# Side-chain changes in a minibinder against the HD domain of rice CRSH2

An aspartate lies at the edge of a broad patch of aliphatic side chains on the HD domain of the chloroplastic GTP diphosphokinase CRSH2 from Oryza sativa subsp. japonica. This surface is the target of an 80-residue helical minibinder.

Target sequence: SLARALIVAASLADLQMDAEVISAGIVRQAMDAGAVAMADAEAQLGPGAAALLLESLDVKNAPSRVDVADEEAASAVRNRILSGYDVRAVILELAIRLDAM

Starting binder sequence: MTLEEKQQQVKRKVKDLRIAIKMLVNMAENGDVSDTDKKAIKNLHKKGVKKAKYLYSKYGIDYSEEKAKIKALGKRAAKL

Here is the predicted structure of the unmutated complex.
Amino acid sequence: SLARALIVAASLADLQMDAEVISAGIVRQAMDAGAVAMADAEAQLGPGAAALLLESLDVKNAPSRVDVADEEAASAVRNRILSGYDVRAVILELAIRLDAM
Amino acid sequence: MTLEEKQQQVKRKVKDLRIAIKMLVNMAENGDVSDTDKKAIKNLHKKGVKKAKYLYSKYGIDYSEEKAKIKALGKRAAKL
């Protein structure tokens, strides 16, 4: 919703994130609310912000795909997956998670 | 959902957040992370601590073990 997008934008601004990250966060909330399709979201964003949006969605989905009984092995898999992304995409997803908690 | 089920849900969410922040701290310690991003990581840790304390208090969960883990991570984050 608009309210959630404004909350996320404010949180990212408080973290001193740049316009690419803030824009990606706002559009991500519109997508999550069903107001904007993925293709339209990518078209609205410049290439840097679009990449952050796409990576943040991969970060969002990564923990749900780790199905390993051994906690030590699960932690190693999560570390490997997350270390391959732009740190700003991980920051973006964690800010969203933190606001939603 | 029972209180016990909610407590386990909260514990899992807080643990997952701490692990992800630990990952960000690891990335920052190994270089290739801007000063601005380091500040963001420090602030995310502070916000995570506040949220964890709030939720644990709200649902009556003993905070002592999580507090120790968060504090250890905070010491590392402070050095970024």
């Amino acid at each position: 919703s608009l309210a959630r997008a404004l909350i996320v934008a404010a949180s990212l601004a408080d973290l001193q994130m740049d316009a690419e990250v803030i824009s990606a966060g706002i559009v991500r909330q519109a997508m999550d609310a069903g107001a904007v399709a993925m293709a339209d979201a990518e078209a609205q964003l410049g290439p840097g912000a679009a990449a952050l949006l796409l990576e943040s969605l991969d970060v969002k989905n990564a923990p749900s795909r780790v199905d390993v009984a051994d906690e030590e092995a699960a932690s190693a898999v999560r570390n490997r997956i997350l270390s391959g992304y732009d740190v700003r995409a991980v920051i973006l997803e964690l800010a969203i998670r933190l606001d939603a908690m | 959902m029972t209180l016990e089920e909610k407590q386990q849900q909260v514990k899992r969410k807080v643990k997952d957040l701490r692990i992800a922040i630990k990952m960000l701290v690891n990335m920052a310690e190994n270089g290739d992370v801007s000063d601005t991003d380091k500040k963001a990581i420090k602030n995310l840790h502070k916000k995570g601590v506040k949220k964890a304390k709030y939720l644990y208090s709200k649902y009556g969960i003993d905070y002592s073990e999580e507090k120790a883990k968060i504090k250890a991570l905070g010491k590392r984050a402070a050095k970024l």

Every structure and every effect on binding described here comes from computation, not from experiment. Each mutant is made from the running best, initially the starting binder, and compared with it. Residues belong to the binder unless assigned to the target.

## 1. Met27 to Trp

Met27 to Trp appears strongly detrimental to predicted binding. The methionine, on helix 1, rests against target Val87, whereas the mutant cannot be placed reliably on the target. A rigid indole may be too bulky for a space that suits a flexible chain, and Met27 stays.

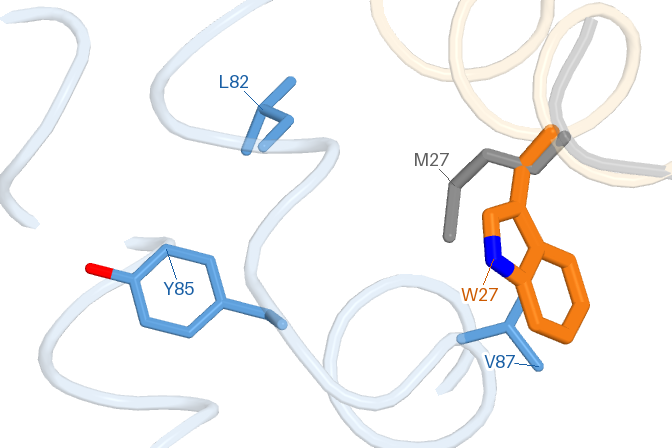
Met27 to Trp, overlaid on the earlier pose, with the old side chain gray, the new one orange, and target Leu82, Tyr85 and Val87 blue. Only one of the repeated predictions is pictured each time, with dashes for its possible hydrogen bonds; the description keeps to bonds found in a majority of the models.

## 2. Gly48 to Ser

Relative to the running best, Gly48 to Ser seems to leave modelled complex formation unaffected. Either residue at this helix 2 position only grazes target Leu98. Elsewhere, Leu17 gains contact with target Leu94 without evident benefit, so the glycine is kept.

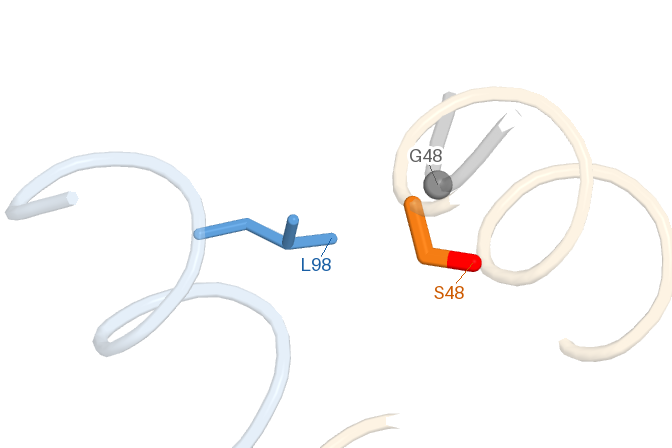
Gly48 to Ser, beside target Leu98.

## 3. Leu44 to Trp

For the Leu44 to Trp mutant, the computed result is a large loss of binding relative to the running best. Leu44 reaches from helix 2 into a hydrophobic cluster of target Leu15, Ile91, Leu94 and Ala95. No dependable arrangement emerges with tryptophan, which suggests that leucine already fills the available room. The change is discarded.

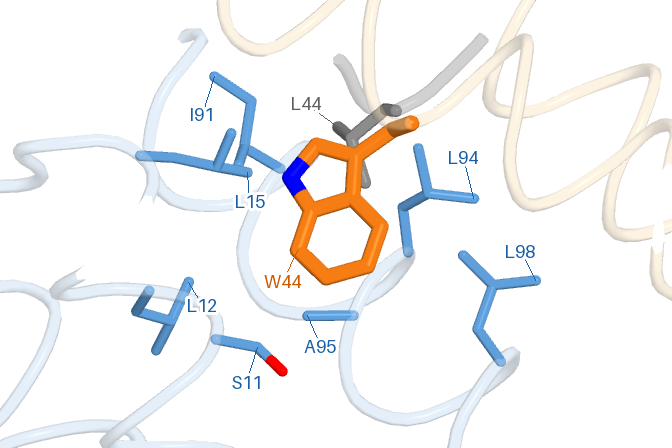
Leu44 to Trp, among target residues including Leu15, Ile91, Leu94 and Ala95.

## 4. Lys51 to Phe

The predicted outcome of Lys51 to Phe is a loss of binding. This helix 2 lysine lies along target Leu98 and Met101 and donates a hydrogen bond to the latter's backbone. A phenyl ring cannot supply that bond, a plausible cause, although the mutant's placement is uncertain. Lys51 remains.

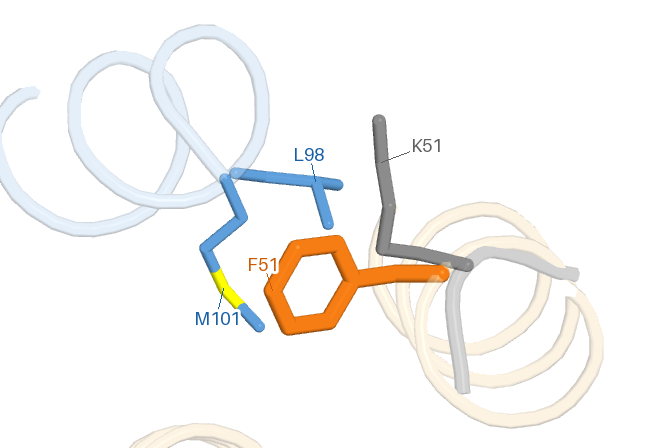
Lys51 to Phe, overlaid on the earlier pose, with target Leu98 and Met101.

## 5. Lys47 to Phe

Lys47 to Phe appears highly detrimental to computed binding. Lys47, also on helix 2, forms a salt bridge with target Asp14 and leans on target Leu98. Phenylalanine removes the charge and adds a rigid ring. Without a trustworthy model of the complex, this mutant alone cannot separate the two effects, and it is set aside.

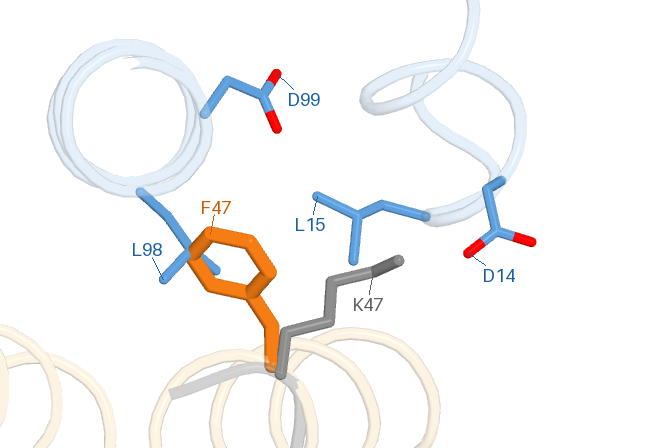
Lys47 to Phe, overlaid on the earlier pose, with target Asp14, Leu15, Leu98 and Asp99.

## 6. Ala40 to Met

Compared with the running best, Ala40 to Met is predicted to disfavor complex formation severely. The alanine's methyl group nestles among target Leu15, Met17 and Ile91. The mutant has no well-defined position on the target, perhaps because a longer side chain holds helix 2 away from the surface. Ala40 is retained.

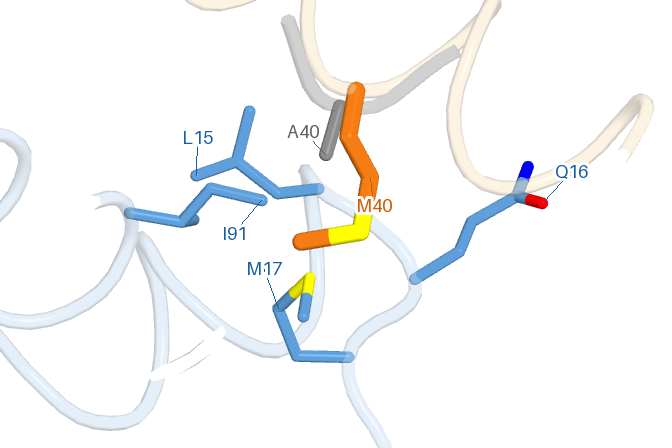
Ala40 to Met, overlaid on the earlier pose, with target Leu15, Gln16, Met17 and Ile91.

## 7. Lys47 to Met

When binding is computed for Lys47 to Met, the result is parity with the running best. Methionine keeps the contact with target Leu98 but gives up the salt bridge to target Asp14. Meanwhile Leu55 reaches target Met101, Ala40 loses target Ile91, and Leu44 loses target Ala95.

The salt bridge thus seems dispensable when a slender, flexible chain remains, which points to shape as the difficulty with phenylalanine. The running best keeps lysine.

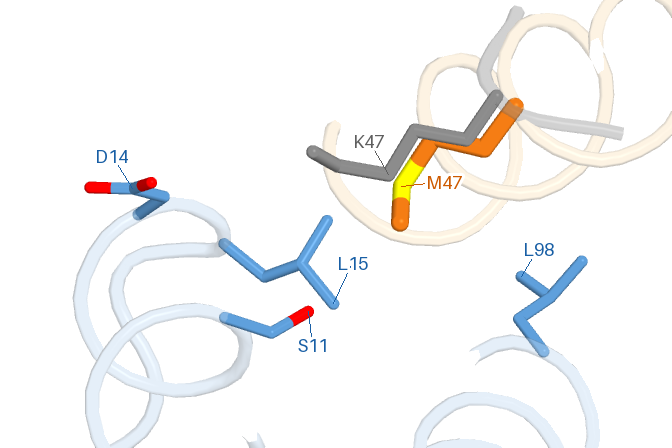
Lys47 to Met, with target Ser11, Asp14, Leu15 and Leu98.

## 8. Lys47 to Glu

The outcome of Lys47 to Glu is a large loss of predicted binding. Where lysine pairs with target Asp14 and touches target Leu98, glutamate yields no convincing complex. Since neutral methionine is tolerated, repulsion from the target aspartate is a likelier explanation than the missing positive charge. Lysine again stays.

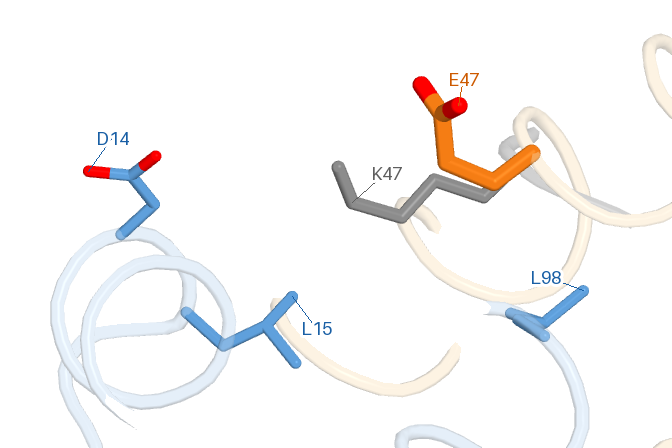
Lys47 to Glu, with target Asp14, Leu15 and Leu98.

## 9. Asp37 to Asn

Asp37 to Asn appears strongly beneficial to predicted binding. Both side chains extend from helix 2 onto target Val87 and Ile91, and Lys47 loses its contact with target Leu98, so the contacts alone do not explain the gain. A reasonable inference is that a neutral amide costs less to withdraw from water against hydrophobic residues than a carboxylate of similar shape. This mutant becomes the running best.

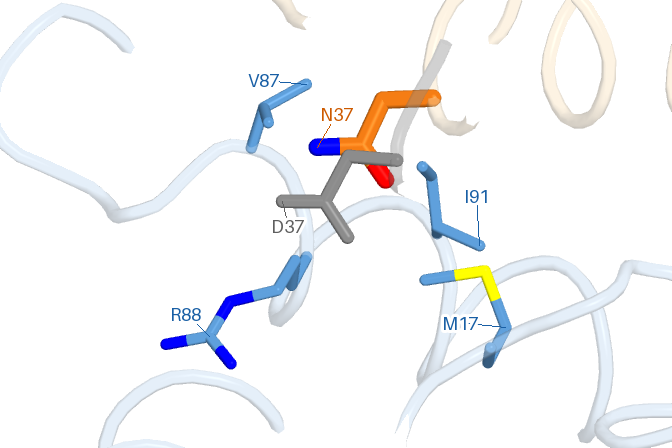
Asp37 to Asn, with target Met17, Val87, Arg88 and Ile91.

## 10. Ala40 to Glu

Relative to the running best, Ala40 to Glu seems to disfavor modelled complex formation. In this background alanine touches target Leu15, while glutamate meets target Met17 instead. Leu17 and Lys47 gain contacts, but Leu24, Met27 and Thr36 part from target Ile91, Val87 and Gln16, respectively. Together with the methionine mutant, this suggests that position 40 has little room for a long side chain, charged or not. Alanine is kept.

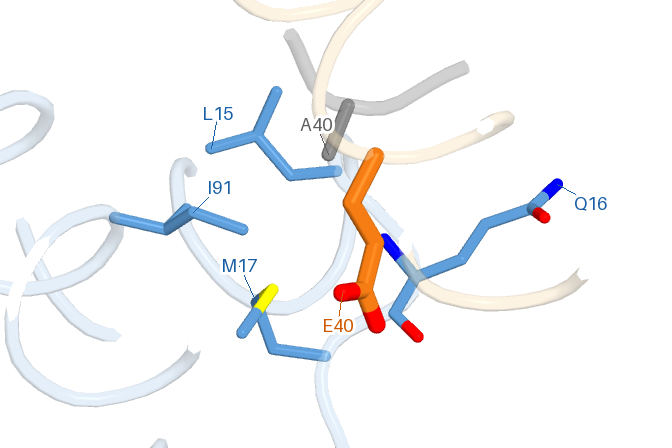
Ala40 to Glu, with target Leu15, Gln16, Met17 and Ile91.

## 11. Met23 to Ala

For Met23 to Ala, computed binding shows a gain over the running best. On helix 1, methionine contacts target Arg78, Asn79 and Leu82. Alanine retains the latter two, and nearby Met27 now reaches target Ser83. The smaller side chain may let the helices settle together more comfortably. Ala23 is carried forward with Asn37.

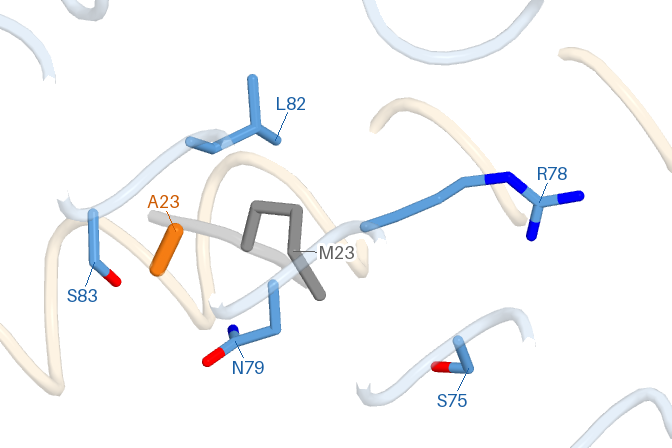
Met23 to Ala, with target Ser75, Arg78, Asn79, Leu82 and Ser83.

## 12. Asn43 to Lys

The expected outcome of Asn43 to Lys is no real change in binding. The helix 2 asparagine scarcely reaches target Leu15, whereas lysine lies against it and hydrogen bonds to the backbone of target Asp14. The cost of ordering a long, hydrated side chain may offset these additions. Asn43 remains.

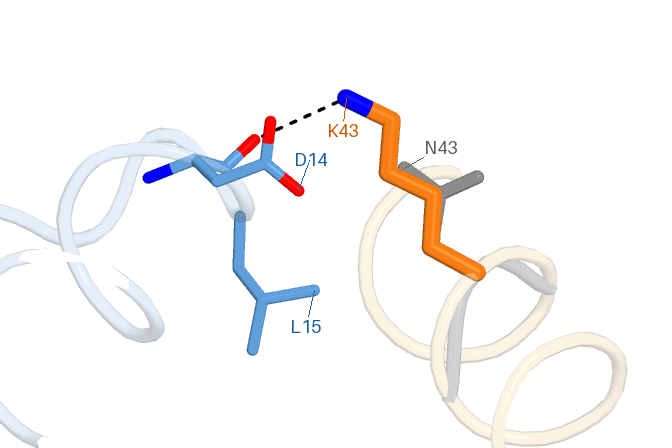
Asn43 to Lys, with target Asp14 and Leu15.

## 13. Lys13 to Asp

Lys13 to Asp appears inconsequential for predicted binding. Both residues make only glancing contact with target Met101, so this helix 1 position is probably too peripheral for charge reversal to matter. The change is not adopted.

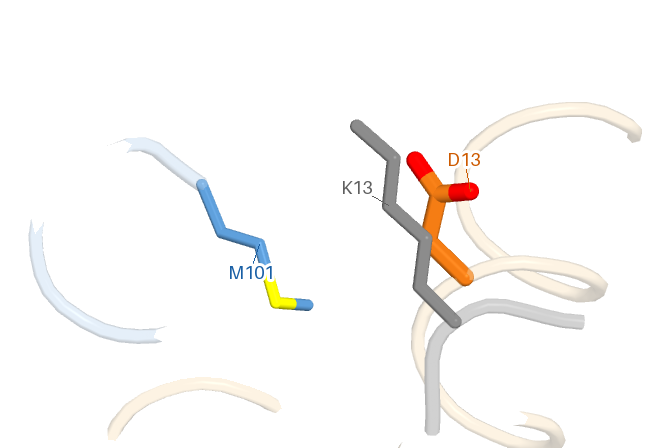
Lys13 to Asp, beside target Met101.

## 14. Ile19 to Leu

Against the running best, Ile19 to Leu is predicted to favor complex formation. Isoleucine sits on target Ser75 and Arg78, and leucine on target Ala74 and Ser75. Further along helix 1, Arg12 gains contact with target Val66, and Lys15 gains a hydrogen bond to the backbone of target Val68. Moving the side chain's branch point outward may seat the helix better against this target loop. Leu19 joins the running best.

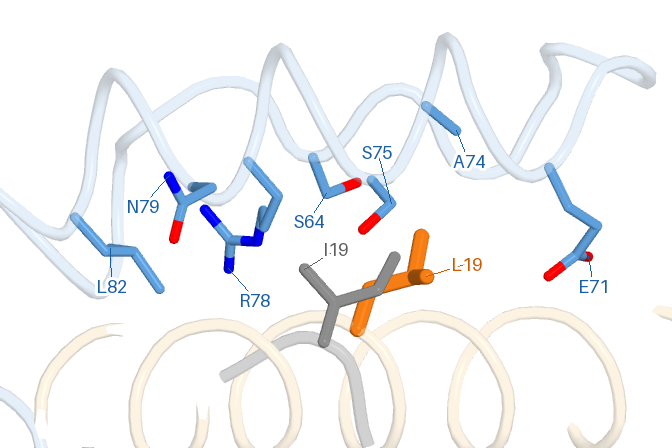
Ile19 to Leu, among target residues including Ala74, Ser75 and Arg78.

## 15. Lys15 to Val

Modelled binding for Lys15 to Val is on a par with the running best. The helix 1 lysine hydrogen bonds to the backbone of target Val66 and Val68 and forms a salt bridge with target Glu71. Valine keeps only the packing against target Val66 and Glu71. Arg12 and Lys22 also lose contacts, including the latter's salt bridge to target Glu72, while Leu24 gains target Leu94 and Lys47 gains target Leu15. The polar links may be worth little, or the new packing may compensate. Lys15 stays.

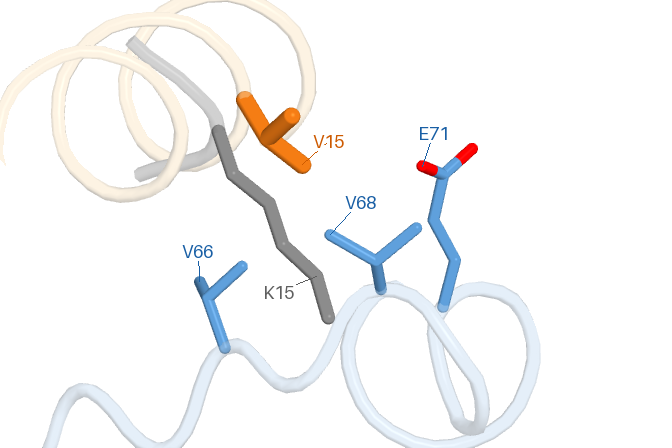
Lys15 to Val, with target Val66, Val68 and Glu71.

## 16. Leu19 to Phe

The outcome of Leu19 to Phe is no appreciable change in predicted binding. The ring keeps leucine's contacts with target Ala74 and Ser75 and adds target Val66, Glu71 and Arg78. However, Lys15 loses its hydrogen bond to target Val68, and Lys22 and Lys69 lose packing against target Ser75 and Glu71, respectively. Gains and losses apparently balance, and leucine is retained.

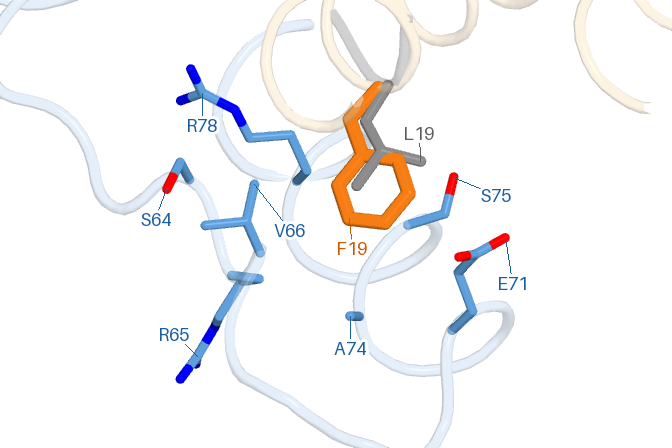
Leu19 to Phe, among target residues including Val66, Glu71, Ala74, Ser75 and Arg78.

## What the target asks of a binder

The best design overall combines Asp37 to Asn, Met23 to Ala and Ile19 to Leu. It is predicted to bind far better than the start, through a confidently modelled interface.

Final binder sequence: MTLEEKQQQVKRKVKDLRLAIKALVNMAENGDVSDTNKKAIKNLHKKGVKKAKYLYSKYGIDYSEEKAKIKALGKRAAKL

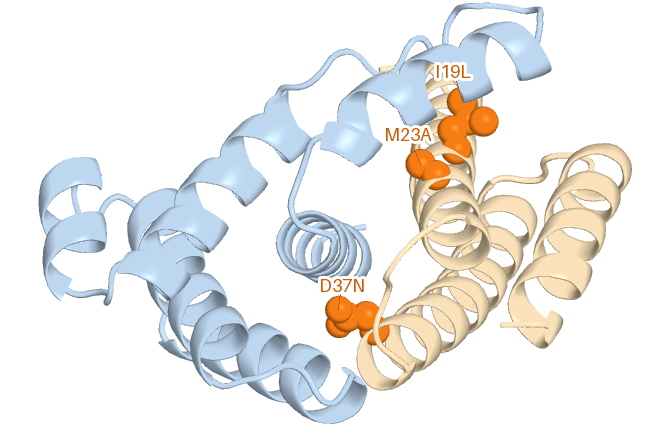
The final complex, with the target pale blue, the binder pale orange, and side chains that differ from the start as orange spheres.

The predictions favor a closely fitted aliphatic center, in which Ala20, Leu24, Ala40 and Leu44 cover target Leu15, Val90, Ile91 and Leu94. Beside it, they prefer neutral asparagine at position 37, small alanine at 23 and flexible methionine at 27. At position 19, leucine fares better than isoleucine, and phenylalanine adds nothing further.

At the rim, they favor lysine at 51, which bonds to the target backbone, and a flexible lysine or methionine at 47, near target Asp14. Positions 13, 15, 43 and 48 tolerate the changes tried, so extra polar contacts do not by themselves improve predicted binding. The features to avoid, by these predictions, are long side chains at 40, aromatic rings at 27, 44, 47 and 51, and negative charge at 37 or 47.